# A helical minibinder against an anti-sigma B factor antagonist

A phenylalanine projects from one helix of the target, an anti-sigma B factor antagonist from Streptosporangiaceae. It belongs to a hydrophobic patch bordered by tyrosines and charged side chains. All structures here are computed, and every verdict on binding comes from a predicted interface score, not a measurement.

Target sequence: MSTLVHFVTHATGEHAELAVHGEIDASNTALLHDAIQQAVHGGRAVLVIDLTAITYLDSAGINTLFRIHRDLTRTGVELHLVAPVGCCSRYALNLVCAQRLVPIHDSRPELRSLPVARASGAAART

Starting binder: QSYKEFLKDEKNKKEFEQFLKQFKKRNKKLKKAIEKAGSEEEIEEKIQEKLEHFDEIQRFLRIFEDSEGKKEFKEEVDKILQ

Predicted structure:
Amino acid sequence: MSTLVHFVTHATGEHAELAVHGEIDASNTALLHDAIQQAVHGGRAVLVIDLTAITYLDSAGINTLFRIHRDLTRTGVELHLVAPVGCCSRYALNLVCAQRLVPIHDSRPELRSLPVARASGAAART
Amino acid sequence: QSYKEFLKDEKNKKEFEQFLKQFKKRNKKLKKAIEKAGSEEEIEEKIQEKLEHFDEIQRFLRIFEDSEGKKEFKEEVDKILQ
């Protein structure tokens, strides 16, 4: 397995958090996908993926994040990304206008201020 | 290799300038297409059409070993993104 990436999980009572460290490319997007599935396994309505410690993120990683966003939305889990201004991941996300699809924050958001999505069904948000 | 040393080679400089010209043209088309898009699915489709140039930017960032050179390159790209 690739040693270019590792994951740190944390769960609060209100949301799941996944910090991603290192490099994401086509060789390890399956690891990212698996880590996300593990992070949401507990049934929380919000997942925060913290990309602050990413040093490389290419189109394979971006496509994986978009696919995950679509799948999580269908299951009632709301995805948020943390990518501070100036970091590698924020630059990559800006290049592709990812903010038009997924909320991007400078720091981990306070959960009390986030919209709450329930697993009782897909919320149609536009 | 530093960003400035990379650009001293005339072949590299030519390729880099042509890349920036093509990236500017594609970025302008991407912004217009996303402004006209009516759904998240449509926005995602347009973004996926443009990802090839995105990978080239990431490749350049890996080539330049110096932090100051990476900053100068990002500033050039940021001018285009405005």

The binder lays helix 3 across the target's Ile62, Phe66, Leu95, Val96 and Leu101, with helices 2 and 4 at the edges. Each mutant is made from the best design so far and compared with it.

## The flanks of the interface

The binder's Glu35, in helix 2, grazes target Arg100. What does reversing its charge with E35R do?

Result: The score is about level. Arg35 remains just as marginal, so charge here seems to matter little.

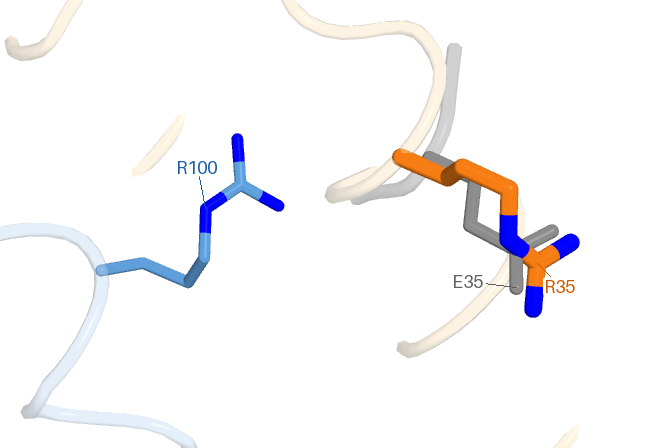
E35R beside target Arg100, with the old side chain gray, the new one orange and the target blue. Each close-up shows one of several predicted models, with close polar atoms joined by dashes; the text follows the consensus of the predictions, so the two can differ.

In helix 4, the binder's Val77 rests against target Tyr91. How does the slightly larger V77I fare?

Result: By the model, binding is about as likely as before. Ile77 meets the same ring, and its extra carbon finds no new partner.

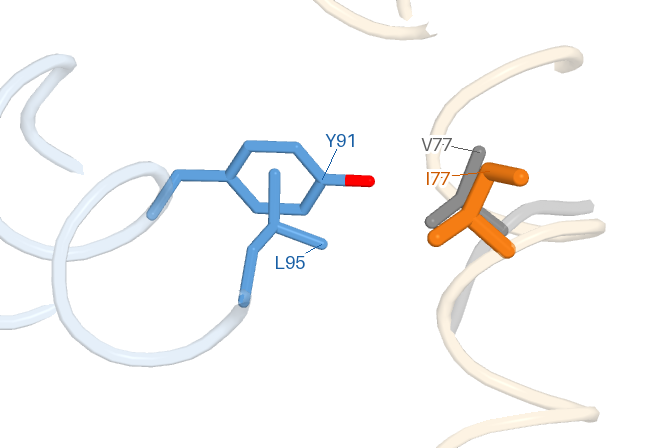
V77I with target Tyr91 and Leu95.

The binder's Leu30, in helix 2, only brushes target Leu95. What follows from L30Y?

Result: The mutant roughly ties with the start. Tyr30 lies against target Val96 and hydrogen-bonds to its backbone. Binder Ile34 trades its packing against target Cys97 and Arg100 for a backbone hydrogen bond with Arg100, so gains and losses may cancel.

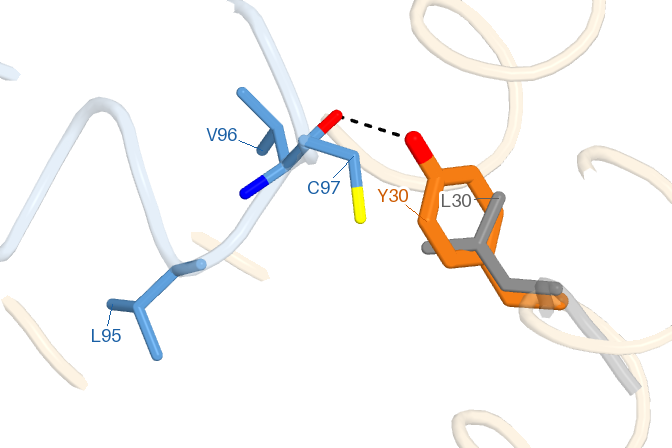
L30Y with target Leu95, Val96 and Cys97.

## Along helix 3

Early in this helix, the binder's Glu40 contacts target Leu101. What happens with E40W?

Result: This mutant is inferior by the score. Trp40 keeps that contact and reaches target His69, but binder Gln58 stops resting against target Tyr56. The bulky ring may shift how the helix sits.

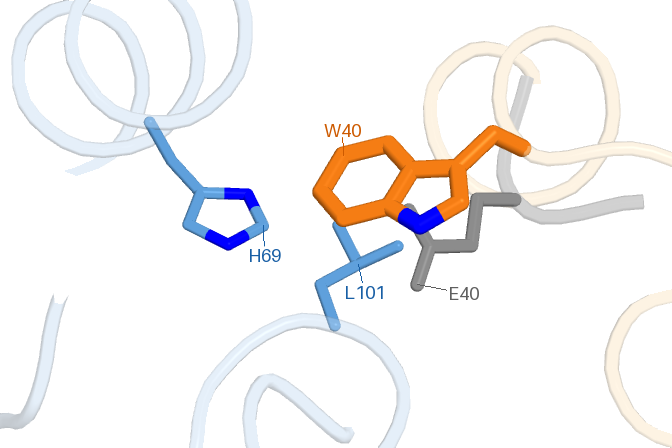
E40W with target His69 and Leu101.

Toward the other end, the binder's Leu61 leans on target Tyr91. Does L61F alter the prediction?

Result: Not appreciably. Phe61 has the same partner, while binder Leu51 gains target Ile62 and binder Glu44 loses target Phe66, apparently an even exchange.

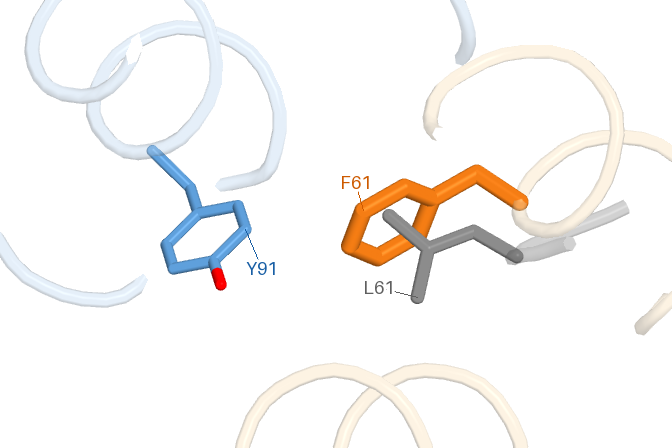
L61F beside target Tyr91.

The binder's Ile47 nestles against target Phe66 and Val96, and its neighbor Gln48 hydrogen-bonds to target Asn63. What comes of I47F with Q48H?

Result: The pair is less likely to bind, by the model. No reliable arrangement of the complex emerges, so contacts cannot explain the decline, and neither change can be singled out.

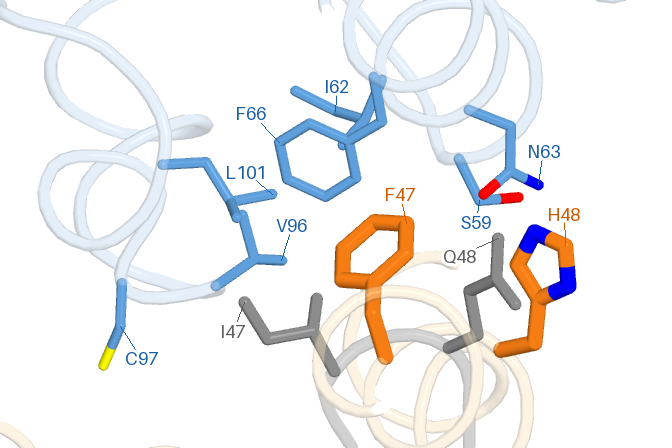
I47F and Q48H with target residues including Asn63, Phe66 and Val96.

What if I47Q alone puts a polar side chain where the binder's isoleucine meets target Phe66 and Val96?

Result: The mutant is far inferior by the score, and the model cannot place it with confidence. An amide probably suits this oily patch poorly, since burying it costs hydrogen bonds to water.

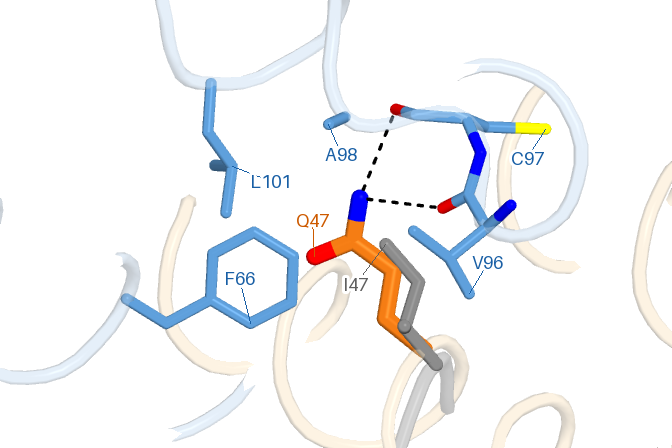
I47Q with target residues including Phe66, Val96 and Leu101.

The binder's Phe54 spreads over target Leu57, Asp58, Ser59, Ile62, Ala92, Leu95 and Val96. How does the smaller F54V compare?

Result: By the model it is far more likely to bind, and it becomes the best design so far. Val54 retains target Asp58, Ile62 and Leu95, while binder Leu51 exchanges target Ser59 for Ile62. The ring may have crowded this spot, with valine letting the helix settle more comfortably.

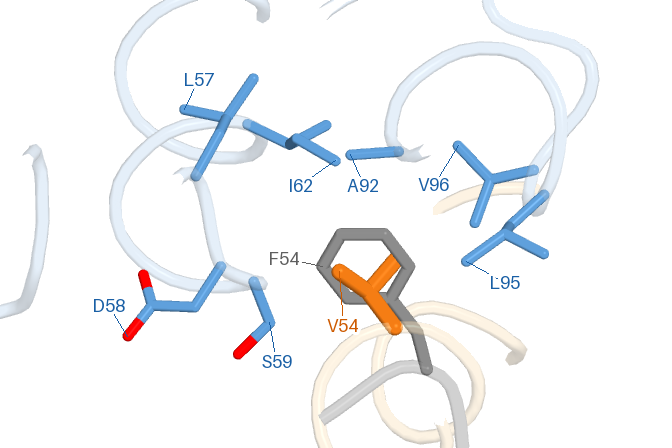
F54V with target residues including Asp58, Ile62 and Leu95.

## Around the target's Cys97 and Tyr56 loops

With Val54 in place, the binder's Lys31 in helix 2 skims target Cys97. What is the effect of K31E?

Result: It is superior by the score and is carried forward. Glu31 still hardly reaches the target, but binder Ile47, Lys50 and Leu51 gain target Arg100, Val96 and Ser59, respectively. Binder Glu40 and Ile43 lose target Leu101, and binder Glu44 loses target Phe66. The benefit may be indirect, as the glutamate's own contact does not explain it.

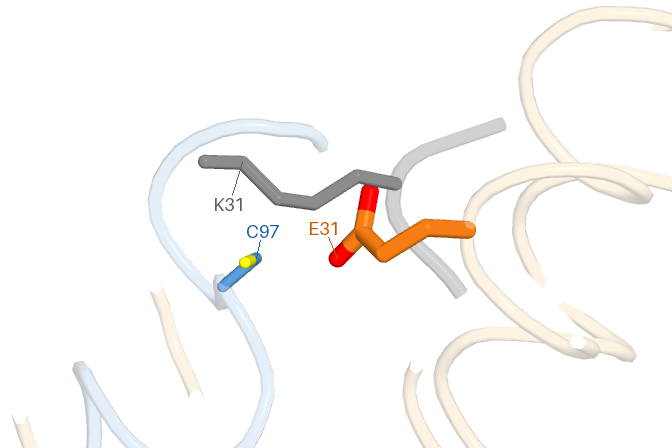
K31E beside target Cys97.

The binder's Ile47 now touches target Phe66, Val96, Arg100 and Leu101. Binder Gln58 lies against target Tyr56 and hydrogen-bonds to the backbone of target Leu57. How do I47L and Q58A fare together?

Result: Binding becomes less likely, by the model. Leu47 contacts target Phe66, Cys97 and Leu101, while Ala58 has no lasting partner. Binder Arg62 also loses target Tyr56 and a salt bridge to target Glu23. A loosened hold on the loop is a plausible cause, though neither change is tested alone.

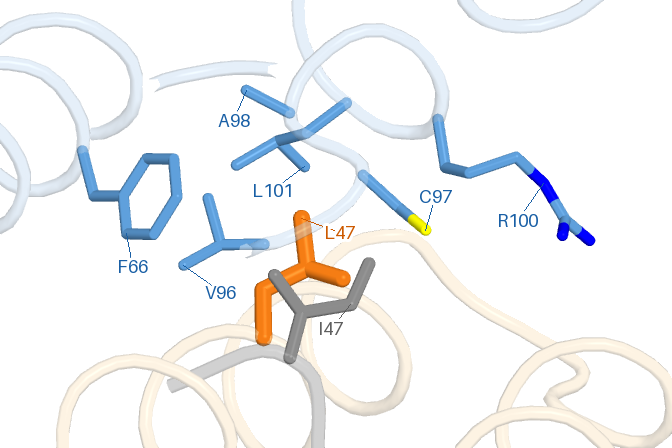
I47L with target residues including Phe66, Cys97 and Leu101.

In helix 3, the binder's Lys50 lies against target Val96. What does K50L bring?

Result: The score hardly moves, and the change is not kept. Leu50 meets the same valine. Gains elsewhere, including binder Gln48's hydrogen bond to target Asn63, may be offset by binder Leu61 slipping from target Tyr91.

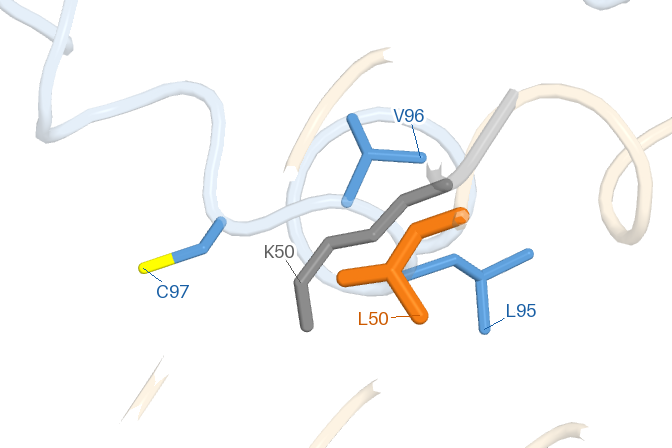
K50L with target Leu95, Val96 and Cys97.

Suppose K50L, beside target Val96, comes with Q58N, which shortens the side chain touching target Tyr56 and Leu57. What then?

Result: The pair is superior by the score, and both changes join the best design so far. Leu50 stays on the valine, and Asn58 preserves both the tyrosine contact and the backbone hydrogen bond. Since K50L alone is neutral, Q58N seems to make the difference, at least alongside Leu50. A shorter amide may give up less freedom in forming the same bond.

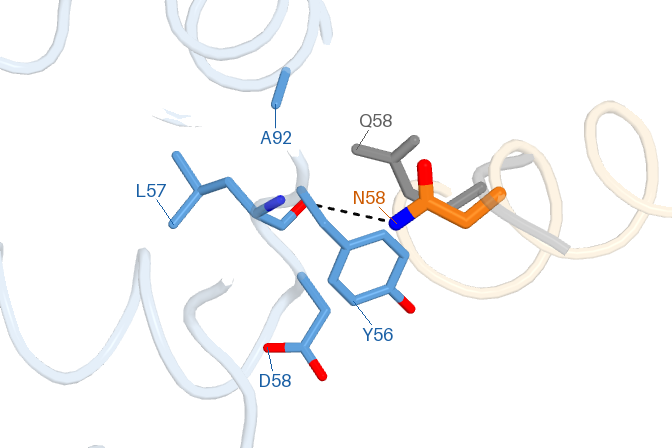
Q58N with target Tyr56, Leu57, Asp58 and Ala92.

## Facing the target's Tyr91, Leu95 and Val96

The binder's Phe23, in helix 2, grazes target Leu95, and binder Leu61 now only brushes target Tyr91. What do F23H and L61Y do together?

Result: The mutant is far less likely to bind, by the model. His23 remains at the fringe, and Tyr61 meets target Tyr56. These contacts do not account for so large a drop, and this pair alone cannot show which change is responsible.

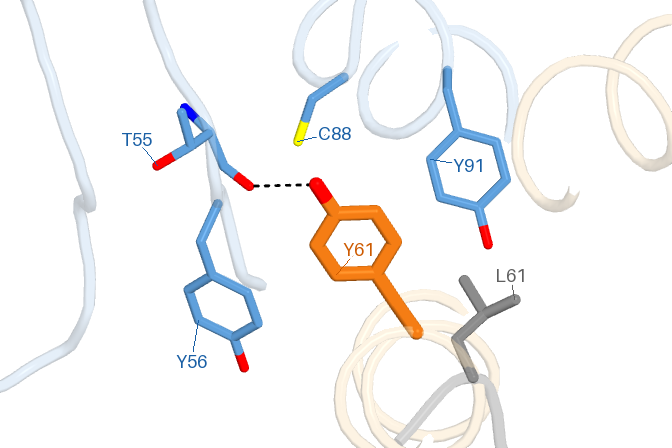
L61Y with target Thr55, Tyr56, Cys88 and Tyr91.

In the best design so far, Ile47 sits against target Phe66, Val96 and Leu101. How does I47Q behave in this setting?

Result: By the score, it is inferior. Gln47 hydrogen-bonds to the backbone of target Val96 and Cys97, which apparently does not repay the lost hydrophobic packing.

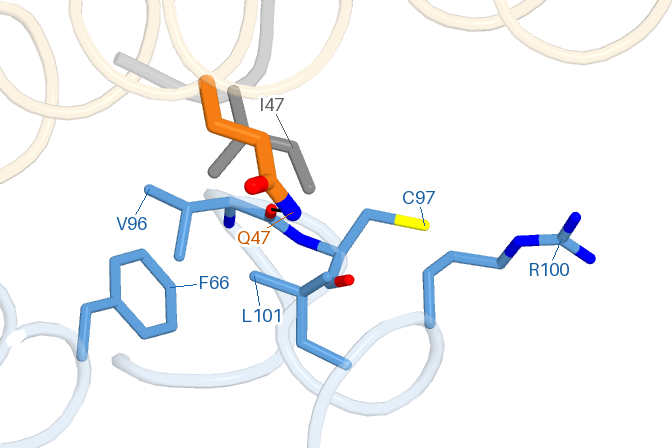
I47Q with target residues including Phe66, Val96 and Cys97.

What if I47Q, at that same hydrophobic patch, is combined with L61Y, where the binder's leucine skims target Tyr91?

Result: The model rates binding far less likely. Gln47 touches target Phe66, and Tyr61 finds no stable contact. The drop exceeds that of I47Q alone, suggesting that L61Y adds a cost here, despite a new salt bridge from binder Glu40 to target Arg70.

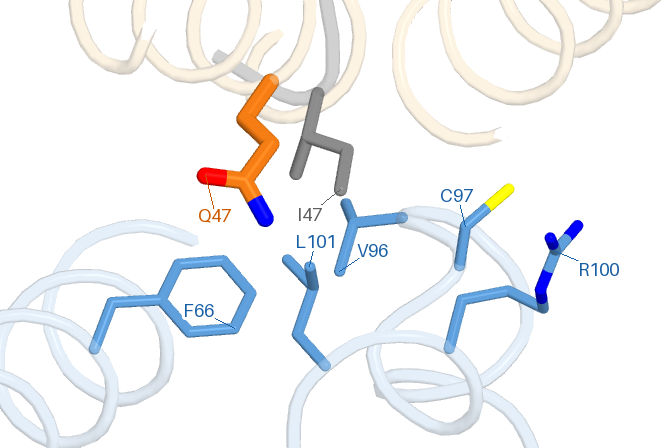
I47Q with target Phe66, Val96, Cys97, Arg100 and Leu101.

The binder's Phe23 has only its glancing contact with target Leu95. What does F23H do by itself?

Result: It is far inferior by the score, so it could explain the drop seen when it is paired with L61Y. His23 makes no persistent contact, although binder Ile57 gains target Tyr91. The phenylalanine may support the binder's own helical core, a job that polar histidine would do less well.

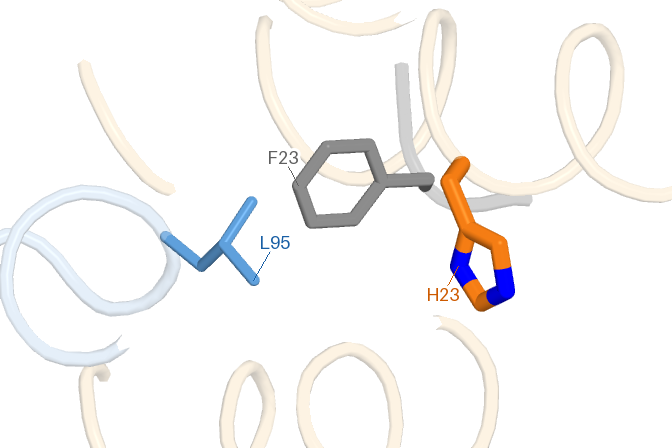
F23H beside target Leu95.

## The whole interface

The best design overall carries K31E, K50L, F54V and Q58N. By the model it is far more likely to bind than the start, and its interface is predicted with confidence.

Final binder: QSYKEFLKDEKNKKEFEQFLKQFKKRNKKLEKAIEKAGSEEEIEEKIQELLEHVDEINRFLRIFEDSEGKKEFKEEVDKILQ

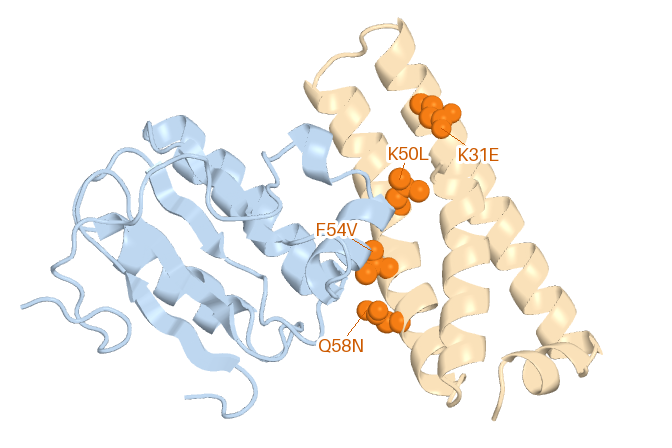
The final complex, with the target pale blue, the binder pale orange and side chains that differ from the start as orange spheres.

The predictions favor an aliphatic face on binder helix 3. Ile47, Leu50, Leu51, Val54 and Ile57 together cover the target's Ile62, Phe66, Leu95, Val96 and Leu101. Fit appears to matter more than bulk: valine scores far above phenylalanine at position 54, and every mutant that replaces Ile47 scores lower.

Polar side chains border this face. Binder Glu44 forms a salt bridge with target Arg70, and binder Gln48 and Asp55 hydrogen-bond to target Asn63 and Ser59, respectively, though none is tested alone. At binder position 58, the predictions favor a short amide that reaches the backbone of target Leu57.

Behind the main contacts, they favor glutamate over lysine at binder position 31 and keeping phenylalanine at 23. They argue against glutamine at 47, histidine at 23, tryptophan at 40 and probably tyrosine at 61, while the larger side chains tried at 30, 35 and 77 bring no predicted benefit.